Side chains at the interface of a FliW minibinder

A proline sits at the start of a short helix on the flagellar assembly factor FliW from Actinomycetes, offering its rigid, nonpolar ring for a binder to close around. Nearby strands and loops supply a hydrophobic surface with charged residues at its edges. We examine this site through a ranked series of variants of a 74-residue helical minibinder. All structures and binding changes described here are a computational model's predictions, and none has been measured.

The target sequence is: MVIPAAASDRSGDVPVQSGAAPAADTLPTIELVRPMPGFPGHRRFVLVRLDADGLLYAFTSADDPQLRFMVVPPPAFFPDYAPEIDDETMHLLGVDDPEQVLVLLVVTVGESPSDATANLMAPILVDQINRRAVQAVLTGSGLPVRAPLTTS

The starting binder is: SMIIRAKEIIKQVLEKAKDFPLEEREKIIAFLMLMFDRVFKTNPTFEDFVKILDEFNERQREVLLEGLKEFFGV

Modelled complex:
């Protein structure tokens, strides 16, 4: 199943918390249906929208705020991104309608802004209705692990 | 906390740059990600980030410098 990048932007209305000291258990959380590779003890995450246009989010473990990922939805950065997600992954997520799924790409920074890359091979798929997510590793897709985030 | 302050600065910068061309906003976003990542890993200084601003045009530098000054209390 191919998940359209444009569909992910419409469901980006998760409240962005800008107050003092909310307890992690009072924030809306997203449950990973399986742990992300390399992080087996982390199942509960908070998705924080950092801008009004939905270009930048933080995906942070609810149990360890030091474990966090900077993530971006594809449309502004990779307008042709259309990952093919296998039926097993969609079944684990429990979603039949790809329009429900928010697609997020993990960003790795380097020494300068020009070094920032996104992992197009392993998108995080979020069902915002049921508050579940999974990182889909698209082995064999030919998609880049380190796609440049900026065009210049 | 420092995390809360970093998130507030990111929001302020992106709001002030919301009418910039998309290419300029993408580069600003990349800088903010770098700032957010570095603050918790390497304990960087204000001057470490100011050097990076040479990559930016004047209006981008103005918005970013304002945010850096507020974050570091300069």
């Amino acid at each position: 199943m191919v998940i359209p990048a444009a569909a992910s932007d419409r469901s980006g209305d998760v409240p962005v918390q800008s107050g003092a000291a909310p307890a992690a258990d009072t924030l809306p959380t997203i449950e990973l249906v399986r742990p992300m590779p390399g992080f087996p003890g982390h199942r509960r995450f908070v998705l924080v929208r950092l801008d009004a246009d939905g270009l930048l989010y933080a995906f942070t473990s609810a149990d360890d705020p030091q474990l966090r990922f900077m993530v971006v939805p594809p449309p502004a950065f990779f307008p042709d991104y259309a990952p093919e997600i296998d039926d097993e992954t969609m079944h684990l997520l429990g979603v039949d309608d790809p329009e429900q799924v928010l697609v997020l790409l993990v960003v790795t920074v380097g020494e300068s802004p020009s070094d920032a890359t996104a992992n197009l091979m392993a998108p995080i798929l979020v069902d915002q209705i049921n508050r579940r997510a999974v990182q889909a590793v698209l082995t064999g897709s030919g998609l880049p692990v380190r796609a440049p985030l900026t065009t210049s | 906390s420092m995390i809360i302050r970093a998130k507030e600065i990111i929001k302020q910068v992106l709001e002030k740059a919301k009418d910039f061309p998309l290419e300029e906003r993408e580069k600003i976003i990349a800088f903010l990600m770098l700032m957010f990542d570095r603050v918790f890993k390497t304990n960087p200084t204000f001057e470490d980030f100011v050097k990076i601003l040479d990559e930016f045009n004047e209006r981008q530098r103005e918005v970013l410098l304002e945010g850096l000054k507020e974050f570091f209390g300069v």

The proline is target P113, and binder residues A30, F31, L34, I52 and F56 gather around it. The binder's second helix also lays I29 and M33 on the hydrophobic surface, while its first helix runs past target L50. Each trial mutates the baseline, meaning the best design so far, and is compared with it. Mutations always refer to the binder.

Trial 1 is L14W, in the first helix, where the leucine rests against target D51. Predicted affinity is lower, and the baseline stands. The model cannot place this variant with confidence, so its contacts are unknown. One possibility is that the indole ring needs more room than the target loop allows.

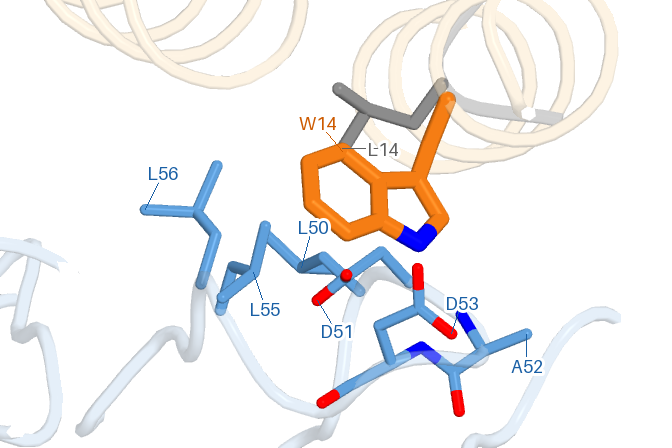
L14W is overlaid on the earlier design's pose, with the old side chain gray, the new one orange, and target residues including L50, D51 and L56 blue. These views use one predicted model apiece and draw its polar contacts as dashes; a bond that most other predictions lack is treated as absent in the text.

Trial 2 combines I29R+E55D. Binder I29 lies against target L55, L56 and F77, while E55, in the third helix, only grazes target S112, P113 and S114. The pair is predicted to diminish binding and is dropped. No reliable pose emerges. Burying a charged arginine among nonpolar side chains is a plausible cause, although the two mutations are not tested separately.

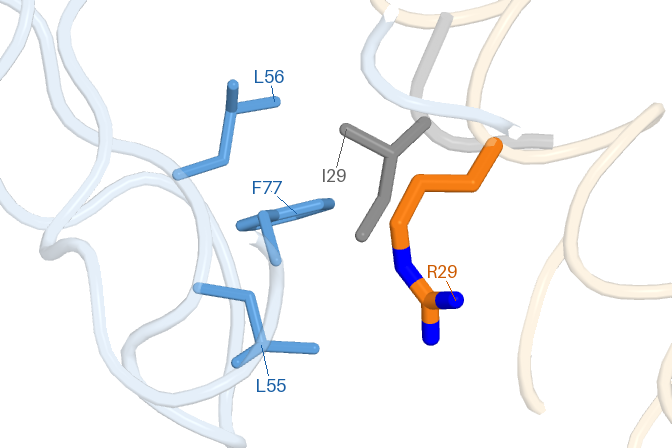
I29R is shown with target L55, L56 and F77.

Trial 3, F31P, replaces a second-helix phenylalanine that leans on target P113. Computed binding goes down, so the phenylalanine stays. The variant's placement is again uncertain. Proline lacks the backbone NH that a helical hydrogen bond requires, so it may distort the helix as well as remove an aromatic contact.

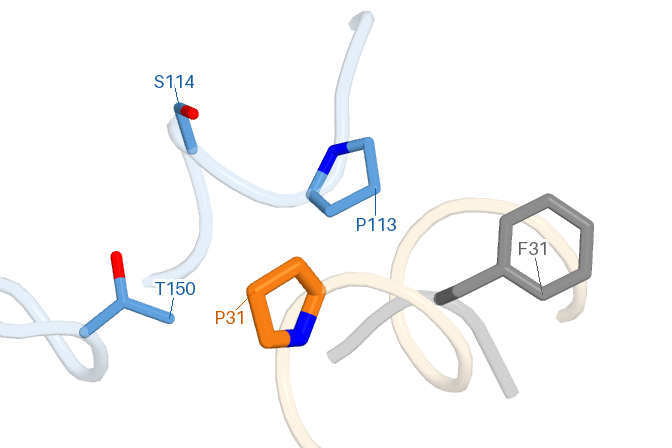
F31P is overlaid on the earlier design's pose beside target P113, S114 and T150.

Trial 4 is L22A, early in the second helix, where the leucine just brushes target A76. The variant is predicted to bind better and becomes the baseline. The alanine makes no lasting contact. Elsewhere, binder M33 gains target V72 and binder F36 gains target L50, while binder K11 loses L50. A small shift in seating may be involved, but the contacts at position 22 do not explain the gain.

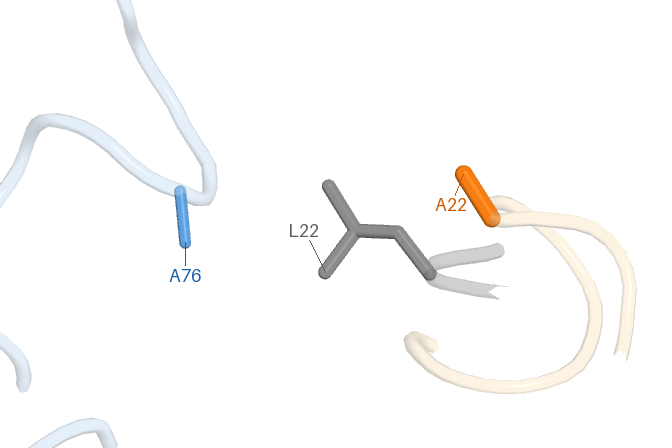
L22A is shown next to target A76.

Trial 5 reverses a charge in the second helix with E26K. The glutamate touches target F77 and T150 and hydrogen-bonds to the backbone of T151. Predicted affinity is higher, and the mutation is carried forward. The lysine keeps only F77, while binder E23 now sits against target T151 and hydrogen-bonds to its side chain and backbone. Removing a negative charge beside an aromatic patch may help, as may the new role of E23.

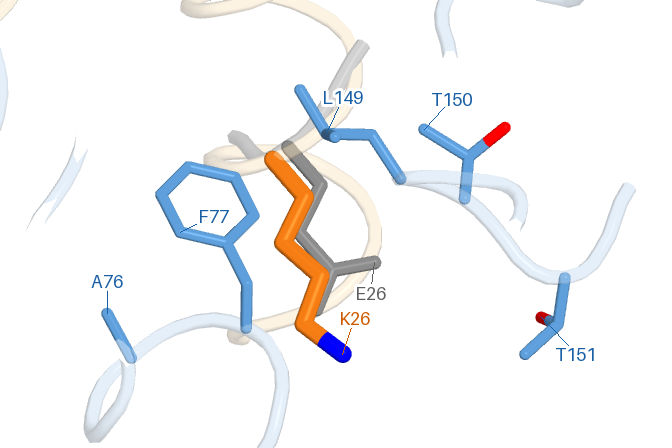
E26K is shown among target A76, F77, L149, T150 and T151.

Trial 6 is K7E+M33I. Binder K7, in the first helix, lies along target L50, and binder M33 reaches target L56, M70, V72 and V107. Together the mutations are predicted to boost binding, and both enter the baseline. E7 still touches L50, and I33 exchanges target V72 for V109 while keeping its other partners. Binder K26 gains a hydrogen bond to the backbone of target A76, whereas binder F36 and E55 lose target L50 and P113, respectively. The less flexible isoleucine may suit the nonpolar strands, but its share cannot be separated from that of the charge reversal.

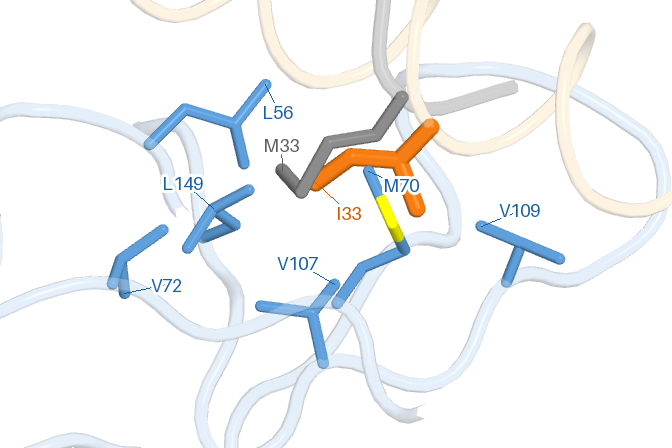
M33I is shown against target L56, M70, V72, V107, V109 and L149.

Trial 7 is K11L+F40L. In the current baseline, K11 of the first helix is again touching target L50, and F40 of the second helix rests on target R68. Computed binding is about the same, and neither mutation is kept. Each leucine retains its predecessor's partner, and binder E7 gains contact with target Q17 and a salt bridge to R68. Added contacts in a model do not always raise predicted affinity.

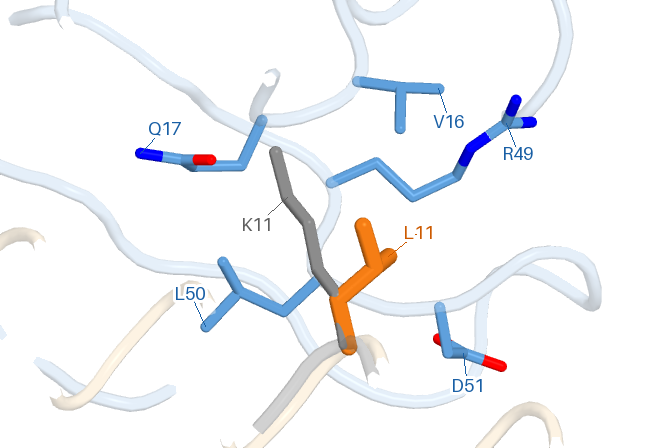
K11L is shown with target V16, Q17, R49, L50 and D51.

Trial 8 is I4D+F36H. I4, in the first helix, has no consistent partner on the target, while F36, in the second, lies against target R68 and M70. The variant is predicted to bind more tightly and is the new baseline. H36 keeps both partners, and binder D4 and E7 each form a salt bridge with R68. Binder F40 moves from R68 to target Q66. Acidic residues one helical turn apart are well placed to share an arginine, which suggests an electrostatic gain, though the histidine may also contribute.

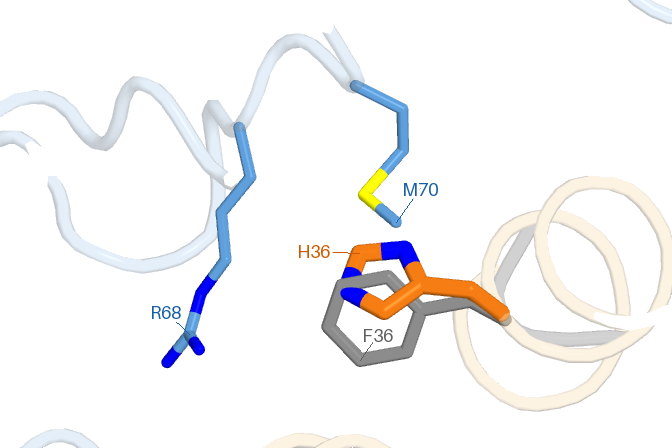
F36H is shown beside target R68 and M70.

Trial 9, E8L, changes a first-helix glutamate that has no persistent contact with the target. Predicted affinity is essentially unchanged, and the baseline keeps E8. The leucine finds no steady partner either, so its nonpolar surface probably goes unused.

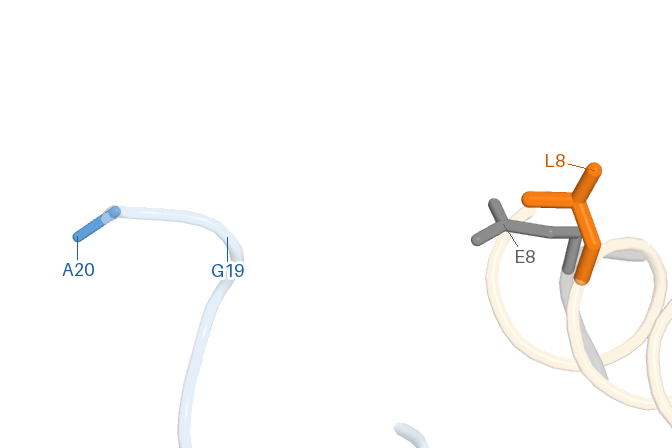
E8L is shown with target G19 and A20.

Trial 10 puts a small polar side chain at the same unengaged position, with E8S. Computed binding stays about level, and the mutation is set aside. Serine also forms no lasting contact, which suggests that position 8 has little part in the interface.

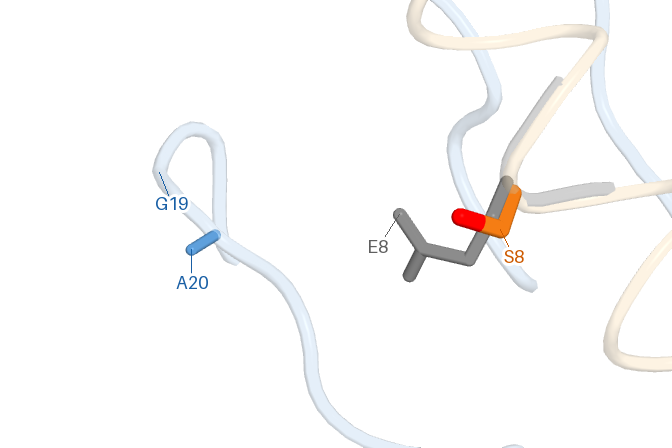
E8S is shown with target G19 and A20.

Trial 11, E8T+F31H, changes that glutamate together with the phenylalanine on target P113. The variant is predicted to bind worse and is discarded. T8 stays clear of the target, H31 still meets P113, and binder F40 loses target Q66. Since the other replacements at position 8 are neutral, suspicion falls on the histidine, whose smaller, more polar ring may cover the proline less well. This is an inference, because neither mutation is tried alone.

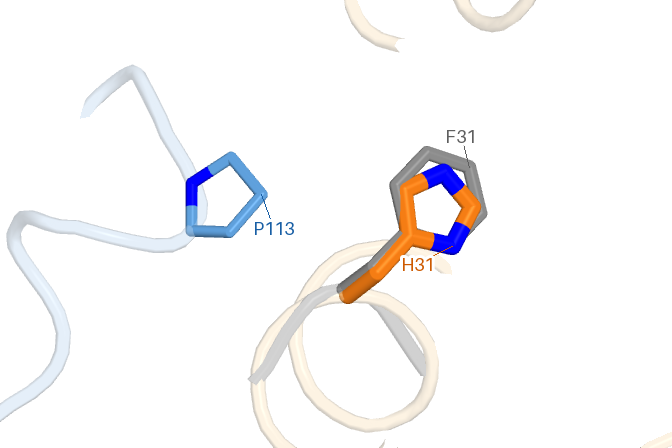
F31H is shown against target P113.

Trial 12 is I52Y, at a third-helix isoleucine that also touches target P113. It is predicted to bind about as well as the baseline, which keeps I52. The tyrosine contacts target E111, S112 and P113 and hydrogen-bonds to the backbone of E111. That bond may do little more than repay the cost of taking the polar groups out of water.

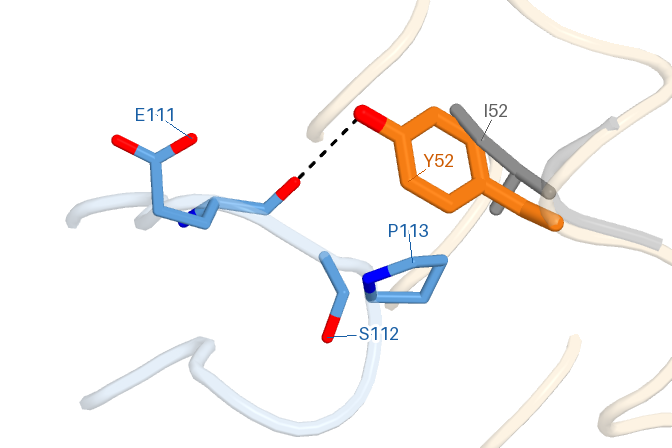
I52Y is shown with target E111, S112 and P113.

Trial 13, F56Y, adds a hydroxyl to a binder loop residue lying against target P113. Predicted affinity hardly moves, and F56 remains. The tyrosine makes the same contact, so the ring common to both residues probably does the work.

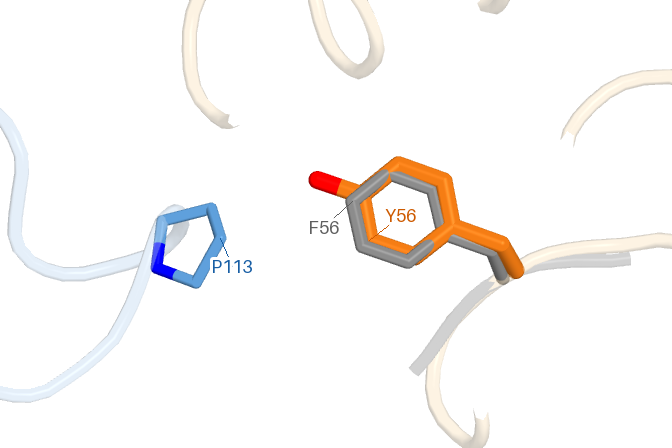
F56Y is shown next to target P113.

Trial 14 is I29W+I33M. Binder I29 sits among target L55, L56 and F77, and binder I33 covers target L56, M70, V107 and V109. Computed binding goes down sharply, and both isoleucines stay. W29 holds only F77, M33 lacks the V109 contact, and binder R38 loses a hydrogen bond to the backbone of target E111. Earlier baselines accommodate methionine at position 33, so the likelier main cause is a tryptophan too bulky to settle against the target leucines. The return to methionine may add to the loss.

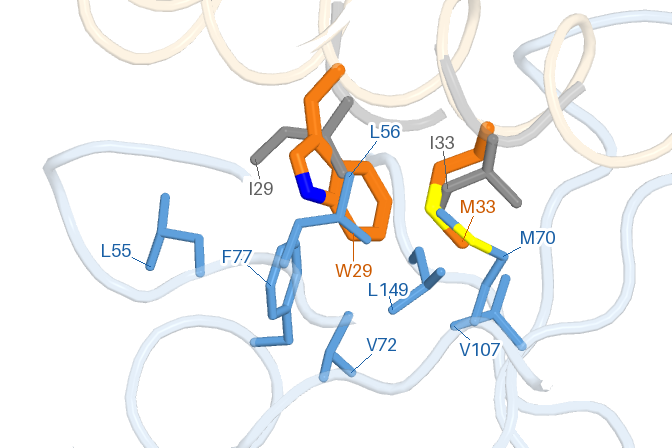
I29W+I33M is shown with target residues including L55, L56, M70, F77 and V107.

Trial 15 is D37Q, where the second-helix aspartate rests on target V109. No appreciable change in binding is predicted, and D37 is retained. The glutamine hydrogen-bonds to the backbone of V109 in place of the packing contact, apparently an even trade.

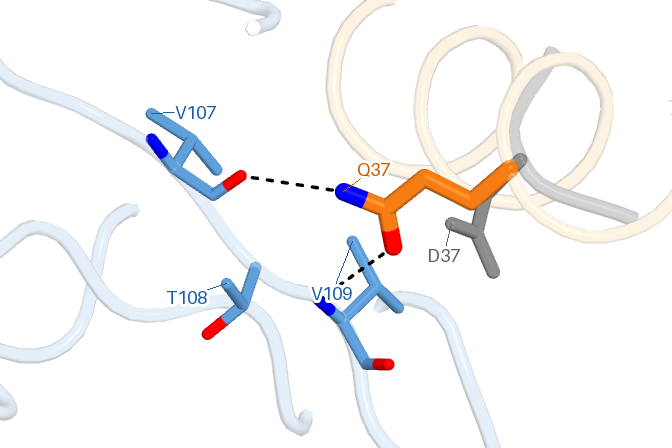
D37Q is shown alongside target V107, T108 and V109.

Trial 16, K26M, replaces the lysine that touches target F77 and hydrogen-bonds to the backbone of target A76. Predicted affinity is much the same, so the lysine stays. Methionine lies against both residues without that bond, and binder E23 loses its hydrogen bond to the side chain of target T151. Read with trial 5, this suggests that avoiding glutamate here matters more than supplying a positive charge.

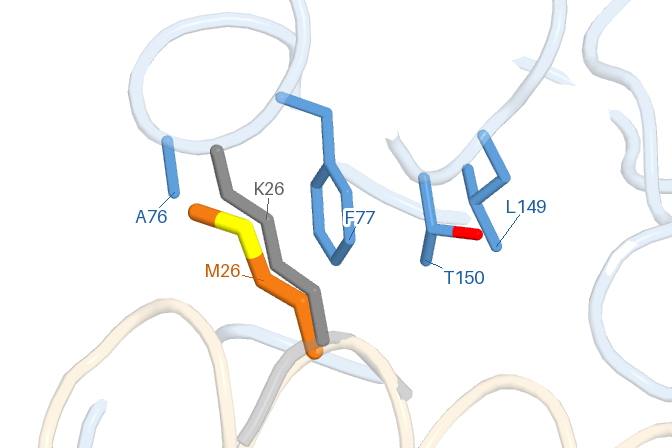
K26M is shown among target A76, F77, L149 and T150.

Trial 17 is A22L+F40N, at opposite ends of the second helix. A22 has no regular contact with the target, and F40 leans on target Q66. The pair is predicted to boost binding and becomes the baseline. L22 settles against target A76, N40 hydrogen-bonds to the backbone of Q66, and binder E23 loses its bond to the side chain of target T151. A small amide may suit this polar edge better than a phenyl ring, but neither mutation is isolated. Since removing L22 is favorable in trial 4, we cannot infer a general preference for leucine there.

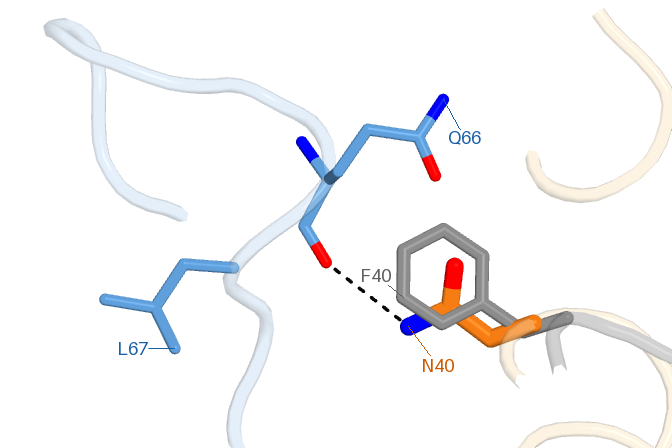
F40N is shown beside target Q66 and L67.

The best design of the series is that of trial 17, which differs from the start by I4D+K7E+E26K+M33I+F36H+F40N. It is predicted to bind far more tightly than the starting design, and its interface is modelled with confidence.

Its sequence is: SMIDRAEEIIKQVLEKAKDFPLEERKKIIAFLILMHDRVNKTNPTFEDFVKILDEFNERQREVLLEGLKEFFGV

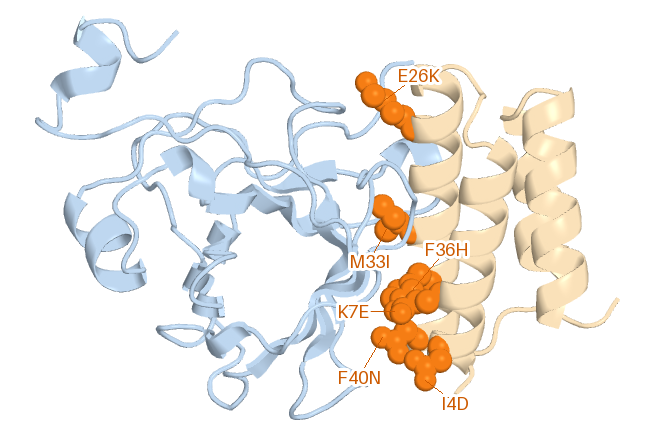
The whole final complex is shown with the target pale blue, the binder pale orange, and the side chains that differ from the start as orange spheres.

For this target, the predictions favor a hydrophobic center of moderately sized side chains, with binder I29 on target L55, L56 and F77, and binder I33 on target L56, M70, V107 and V109. They also favor a nonpolar enclosure for target P113, built from binder A30, F31, L34, I52 and F56, with tyrosine tolerated at 52 or 56. On the first helix, I10 and L14 cover the target loop around L50 and D51.

At the edges, the favored design matches charge and polarity. Binder D4 and E7 pair with target R68, binder H36 lies alongside, and binder N40 reaches the backbone of target Q66, although these residues all arrive in paired mutations. Binder R25, never varied, pairs with target D53. Near target F77, the predictions prefer lysine or methionine to glutamate at binder position 26, while position 8 appears to offer little. They argue against tryptophan at 14 and proline at 31 and, less directly, against histidine at 31 and a charged or very bulky side chain at 29.